Q: The target is a DNA-binding protein with this sequence: MATDDEKATWDRFRETVNMTAGELEKWLATDESRGVGQKRGGDESTGHASGRRIVDILRANRGDLSADDYAHMRKVVGYARRHLAQRPRGNVDETAWRYSLMNWGHDPTKS

The starting minibinder is: SREEARRLAKEILEKLPKVDLTDDEKQYKLIKGAFDLIEEVADQGWYKEALDFVSNMIRLLKAKLSNPEERDFARRVIEAAEEWRETIREEAQ

Co-folded model of the target and the binder:
């Protein structure tokens, strides 16, 4: 049974991630998704790698989620919170801002 | 490396007072760069450096609150950074 802290983390994560596992997986296959973000010691950006992990978390049974999975969920919530704060003034539809957030499972253009 | 992270942080902090927060491309690049670096530093367990960097970022962004055109943006970013700083402080204990 999940602890109260784990339940709270899951709730915030699910409020933050507004893309389905399928939507996110399809997005991660695009050139736009691969073209944004900071790359660190490899070809894949940190955000793109996070997206793949988010897909795995969304598809997992809740009881099989590890402490590392919950730590990643907290990172996702924090990333989205901080990066939503820097929303550009202009049209966002084709911005690195939106694309980076989408790699983390959040499409800021969804209502 | 730890030294490289300190150098990059110093570069970002030198640019931050000069950036026009109404310039979408320049503000996004600089602010995202700052947040990404803080996250990397905190992930390595270098909490003193992460806390110093985020604190200096907040201080410099507060100077922008006097400019009406930058104020709302600066306020949003400051609030997010302040929340994150508290999380990092808790992790450092």
């Amino acid at each position: 049974m999940a602890t109260d802290d784990e339940k709270a983390t899951w709730d915030r994560f699910r409020e933050t991630v507004n893309m389905t596992a399928g939507e996110l997986e399809k997005w991660l296959a695009t050139d736009e998704s691969r073209g944004v973000g900071q790359k660190r010691g490899g070809d894949e950006s940190t955000g793109h790698a996070s997206g793949r992990r988010i897909v795995d978390i969304l598809r997992a049974n809740r009881g099989d989620l590890s402490a590392d999975d919950y730590a990643h969920m907290r990172k996702v919530v924090g990333y989205a919170r901080r990066h939503l704060a820097q929303r550009p003034r202009g049209n966002v539809d084709e911005t690195a801002w939106r694309y980076s957030l989408m790699n983390w499972g959040h499409d800021p253009t969804k209502s | 490396s730890r030294e490289e992270a300190r150098r990059l942080a110093k570069e970002i902090l030198e640019k931050l007072p000069k950036v026009d927060l109404t310039d979408d491309e320049k503000q996004y690049k600089l602010i995202k760069g700052a947040f990404d670096l803080i996250e990397e530093v905190a992930d390595q367990g270098w909490y003193k450096e992460a806390l110093d960097f985020v604190s200096n970022m907040i201080r410099l962004l507060k100077a922008k609150l006097s400019n009406p055109e930058e104020r709302d943006f600066a306020r949003r970013v400051i609030e997010a950074a302040e929340e994150w700083r508290e999380t990092i402080r808790e992790e450092a204990q």

A: None of these binders has been made or tested, so every structure and binding effect here is a prediction.

Q: The binder's Glu79, in helix 4, has no steady contact with the target. What does E79D do?

A: Predicted binding is essentially unchanged, so the parent sequence stays. Asp79 keeps the charge and likewise makes no lasting contact.

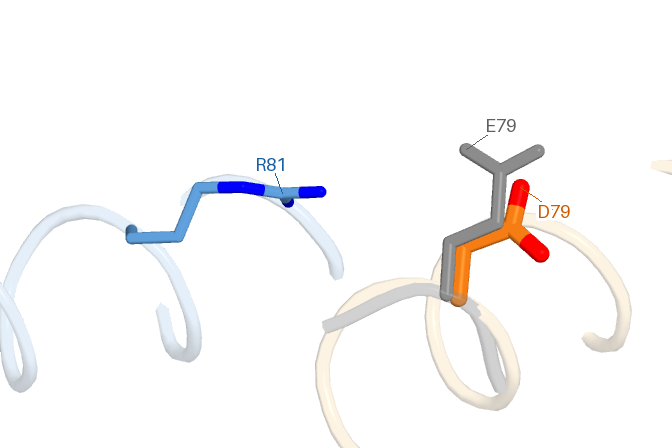
E79D near target Arg81, with the old side chain in gray, the new one in orange and target residues in blue. The close-ups each come from a single predicted structure, whose polar contacts are dashed; the text counts only contacts that most of the models share.

Q: Trp84, also in helix 4, rests against the target's Arg82. What about W84F?

A: This mutant is a better predicted binder and becomes the parent sequence. Phe84 still lies against Arg82, while the binder's Tyr28 gains packing and a hydrogen bond with target His83. The smaller ring may let the binder settle differently.

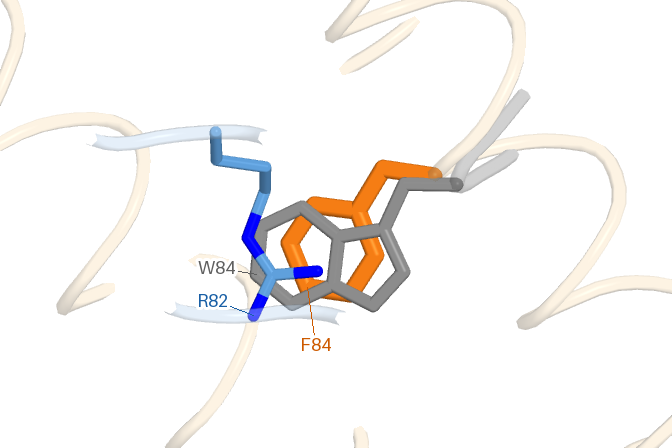
W84F with target Arg82.

Q: In helix 2, Lys32 lies against target His83 and hydrogen-bonds through its backbone to Gln86, while Glu39 forms a salt bridge with target Arg82. What follows from K32A with E39Q?

A: The pair is predicted to stabilize the complex, and both substitutions join the parent sequence. Ala32 keeps the backbone bond, Gln39 only grazes target Lys75 and Arg82, and the binder's Asp36 gains a hydrogen bond to His83. Removing the lysine may make room for that bond, though neither substitution can be credited alone.

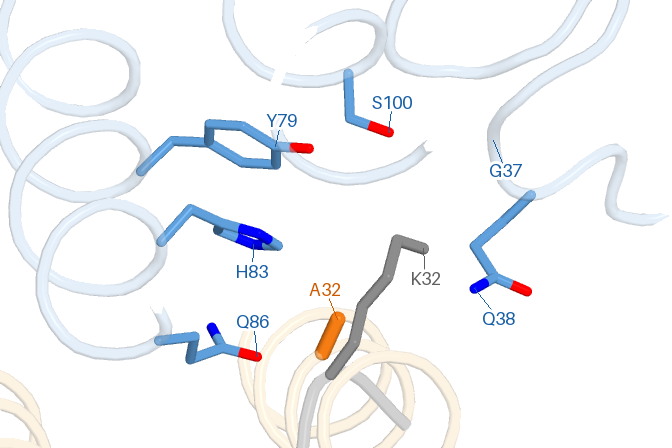
K32A with target Gly37, Gln38, Tyr79, His83, Gln86 and Ser100.

Q: Phe35 in helix 2 contacts target Arg82 and Gln86, and Arg76 in helix 4 hydrogen-bonds to the backbone of target Ala85. How do F35Y and R76E fare together?

A: They bring a predicted loss and are dropped. Tyr35 keeps only Arg82, and Glu76 hardly reaches Ala85. The binder's Gln27 gains a hydrogen bond to Gln86, but the Ala32 and Asp36 bonds disappear. Glutamate cannot donate a hydrogen bond as arginine does, which may contribute, as may the added hydroxyl at 35.

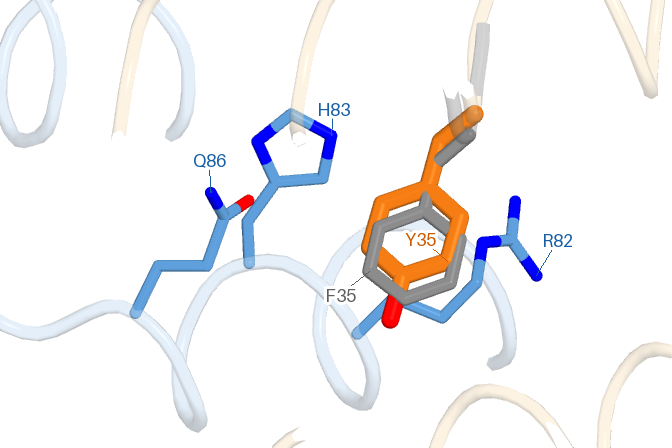
F35Y with target Arg82, His83 and Gln86.

Q: Ala32 bonds to target Gln86 through its backbone, and Arg76 bonds to the backbone of target Ala85. What about A32M with R76V?

A: This is a far poorer predicted binder, so the parent sequence stands. Met32 presses against His83 and Gln86, and Val76 touches Ala85 without bonding. The binder's Thr22, Asp24 and Gln27 lose contacts with target Arg89, Gly90 and Gln86, respectively. Bulk at 32 and the missing donor at 76 could each unsettle the fit.

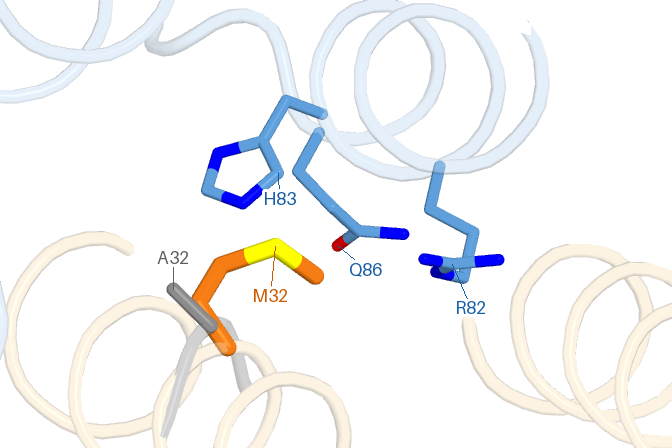
A32M with target Arg82, His83 and Gln86.

Q: Tyr28 in helix 2 hydrogen-bonds to target His83 and Ser100 and nestles against His83, Gln86, Ala96 and Trp97. Phe35 touches target Arg82 and Gln86. What do Y28W and F35Y do?

A: They are predicted to destabilize the complex greatly and are discarded. Trp28 retains much of the packing but neither hydrogen bond, Tyr35 contacts only Arg82, and the Ala32 and Asp36 bonds vanish. The larger ring, lacking a hydroxyl, probably suits this site poorly, although F35Y may share the blame.

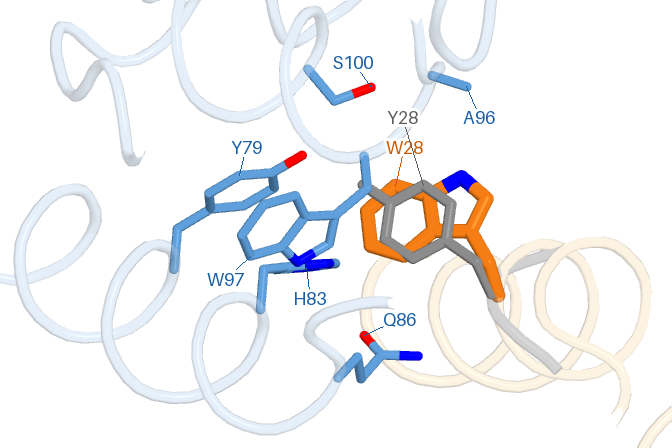
Y28W with target Tyr79, His83, Gln86, Ala96, Trp97 and Ser100.

Q: Neither Ala9 in helix 1 nor Ile88 in helix 4 consistently touches the target. What about A9S with I88L?

A: The prediction hardly moves, and neither is kept. Both new side chains also make no stable contact.

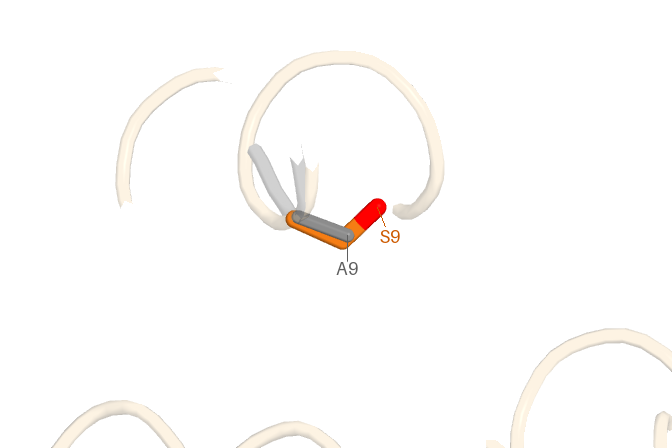
A9S, with no target residue close enough to be drawn.

Q: What does F35M do to the binder ring that sits against target Arg82 and Gln86?

A: It is neutral for predicted binding and is not adopted. Met35 holds Arg82 but gives up Gln86, suggesting that a flexible hydrophobic chain can substitute for the ring.

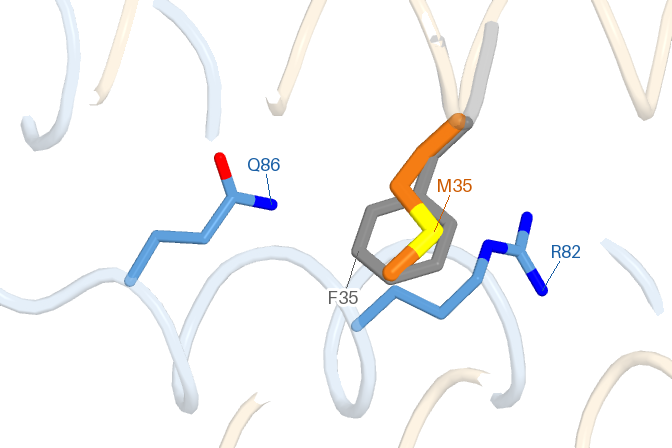
F35M with target Arg82 and Gln86.

Q: Thr22, in a binder loop, leans on target Arg89. How does T22S fare?

A: There is no clear predicted gain or loss, so threonine stays. Ser22 only brushes Arg89, while the backbone of the binder's Glu69 gains a hydrogen bond to that arginine, perhaps compensating.

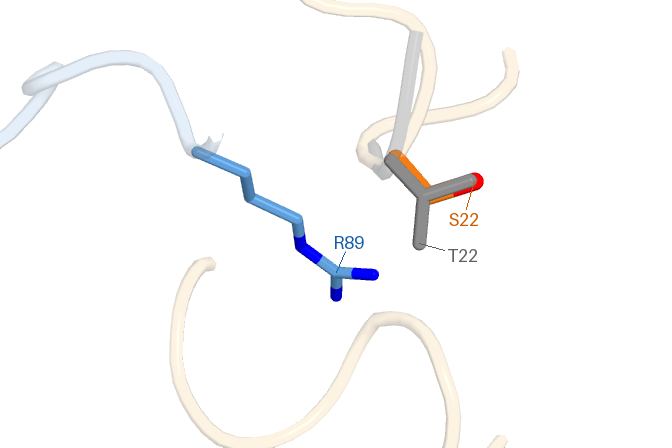
T22S with target Arg89.

Q: Tyr28 bonds to target His83 and Ser100, with its ring beside Gln86, Ala96 and Trp97. What about Y28R?

A: The mutant is a poorer predicted binder and is set aside. Arg28 bonds to Ser100 and the Ala96 backbone and lies along Ala96 and Trp97, but loses His83 and Gln86. The binder's Asp24 and Gln27 also lose contacts. A flexible, charged chain seems to fill this site less well than tyrosine.

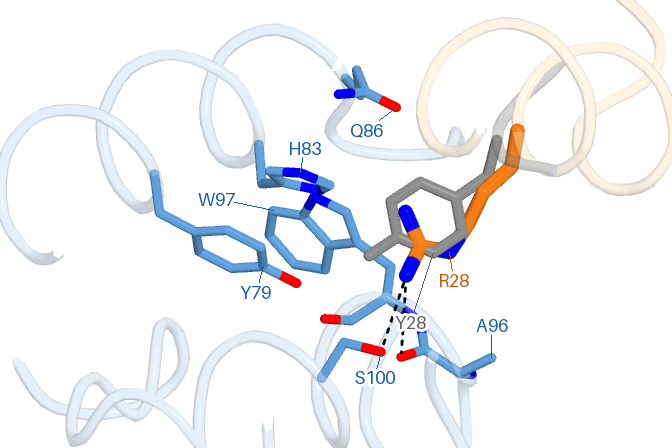
Y28R with target Tyr79, His83, Gln86, Ala96, Trp97 and Ser100.

Q: Ala32 has its backbone bond to target Gln86, and Tyr47 in helix 3 has no regular target contact. What happens with A32K and Y47F?

A: A predicted loss results, and the parent sequence is retained. Lys32 keeps the backbone bond and again lies against His83, while Asp36 loses its bond to that histidine. Phe47 stays out of contact. This fits the idea that a long side chain at 32 displaces Asp36, though an indirect effect of Y47F remains possible.

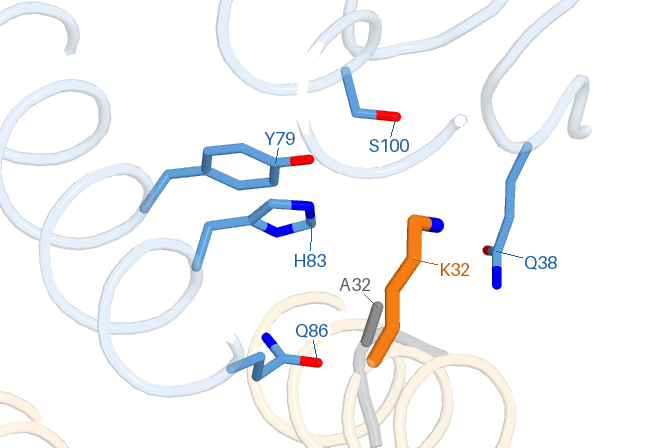
A32K with target Gln38, Tyr79, His83, Gln86 and Ser100.

Q: Tyr28 links target His83 and Ser100, and the binder's Glu40 in helix 2 forms a salt bridge with target Arg40. What about Y28K with E40S?

A: The predicted loss is large, and neither carries forward. Lys28 touches only Ala96 and Trp97, Ser40 loses contact with the target, and the binder's Thr22 and Asp24 let go of target Arg89. Losing both the tyrosine's bonds and the salt bridge plausibly explains it, in unknown proportions.

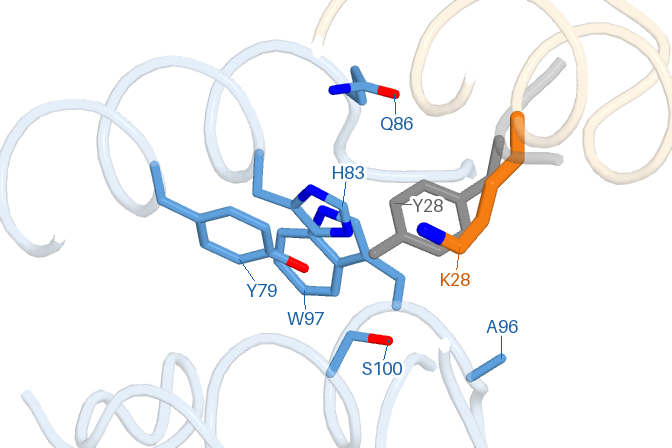
Y28K with target Tyr79, His83, Gln86, Ala96, Trp97 and Ser100.

Q: Phe35 meets target Arg82 and Gln86, and Val77 in helix 4 touches target Ala85. What do F35L and V77N do?

A: Predicted binding stays level, so the parent sequence is unchanged. Leu35 contacts Arg82 and His83, and Asn77 adds hydrogen bonds to Gln86 and the Ala85 backbone. These may be offset by Tyr28 losing His83 and Ala32 losing its backbone bond.

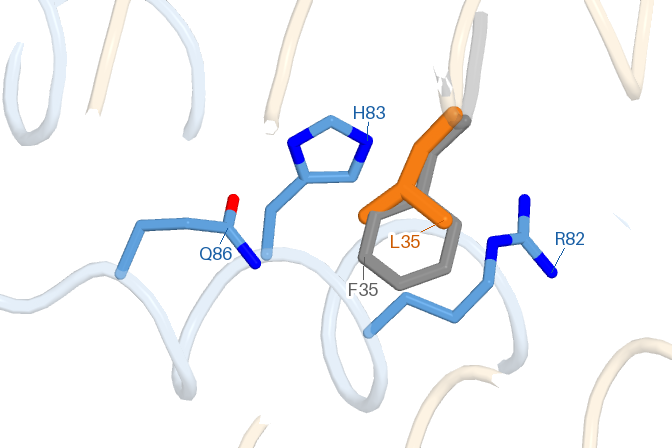
F35L with target Arg82, His83 and Gln86.

Q: Ile31 in helix 2 sits against target Gln86. What about I31L?

A: It makes little predicted difference and is not kept. Leu31 scarcely meets Gln86, so close packing here appears dispensable.

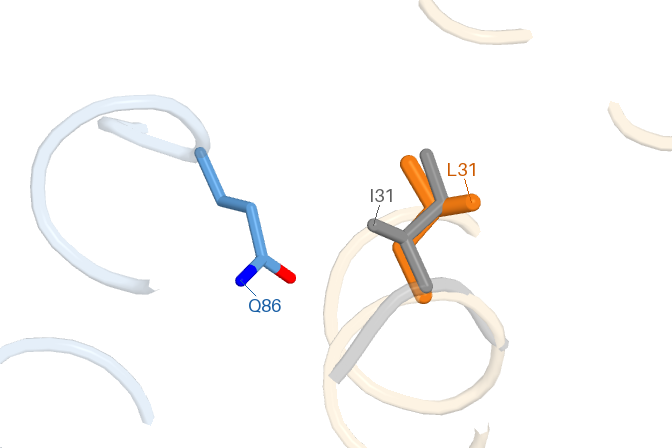
I31L with target Gln86.

Q: The binder's Glu83 in helix 4 forms a salt bridge with target Arg81. How does E83Y fare?

A: The complex is predicted to be about as stable, and glutamate stays. Tyr83 lies against Arg81, so ring packing may replace the charge pairing.

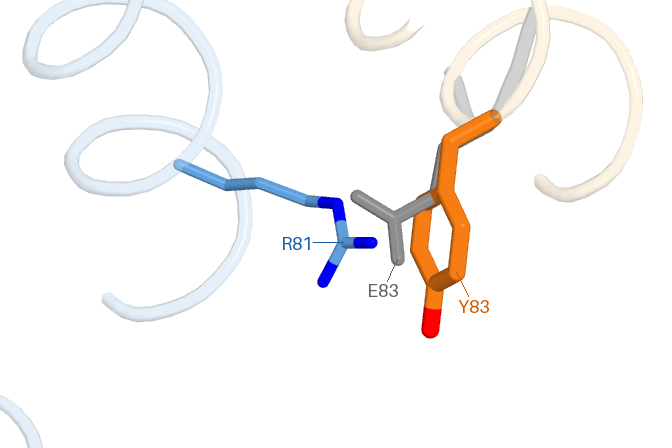
E83Y with target Arg81.

Q: Ala32 bonds to target Gln86 through its backbone. What does A32S do?

A: Predicted binding is much the same, and alanine remains. Ser32 preserves the bond and is presumably small enough to avoid crowding His83.

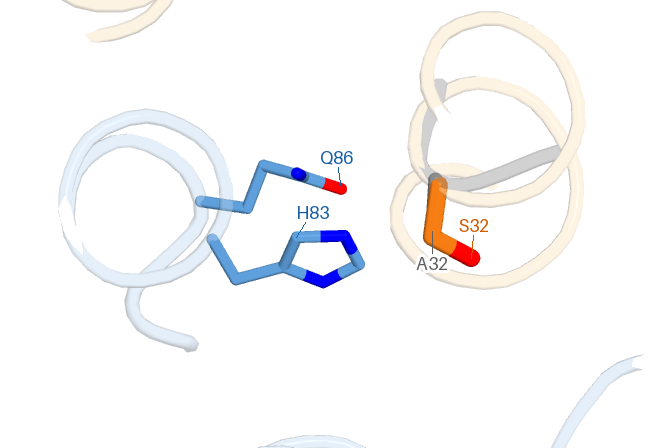
A32S with target His83 and Gln86.

Q: Which design is best overall?

A: The parent sequence carrying W84F, K32A and E39Q is a far better predicted binder than the start, with a confidently modelled interface. Its sequence is: SREEARRLAKEILEKLPKVDLTDDEKQYKLIAGAFDLIQEVADQGWYKEALDFVSNMIRLLKAKLSNPEERDFARRVIEAAEEFRETIREEAQ

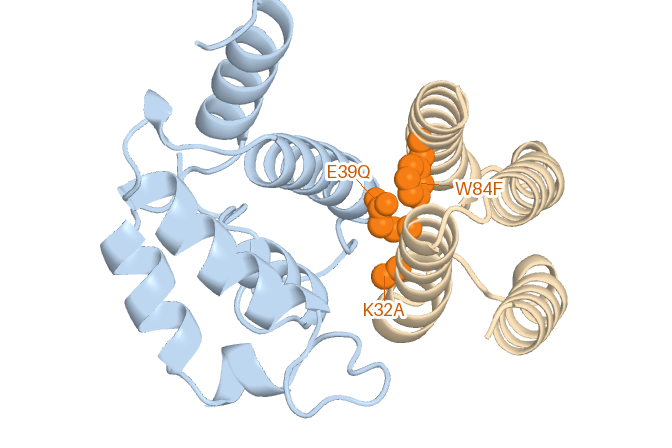
The final complex, with the target in pale blue, the binder in pale orange and side chains that differ from the start as orange spheres.

Q: What does this target want from a binder?

A: The predictions favor binder helices 2 and 4 against the target stretch from Arg81 to Gly90, with Asp24 bonding to the backbone of target Arg89 and Gly90. Tyrosine is preferred at binder position 28, where it packs near target Trp97 and bonds to His83 and Ser100. Position 32 favors alanine or serine, apparently leaving Asp36 room to reach His83. Against target Arg82, phenylalanine beats tryptophan at 84, while 35 accepts phenylalanine, methionine or, alongside V77N, leucine.

The binder's Arg76 and Glu40 look worth keeping, though neither is changed alone, and its Asp43 pairs with target Lys75. Positions 22, 31, 79 and 83 tolerate the replacements tried. The predictions disfavor arginine at 28 and, on evidence from paired substitutions only, tryptophan or lysine at 28, long side chains at 32 and tyrosine at 35.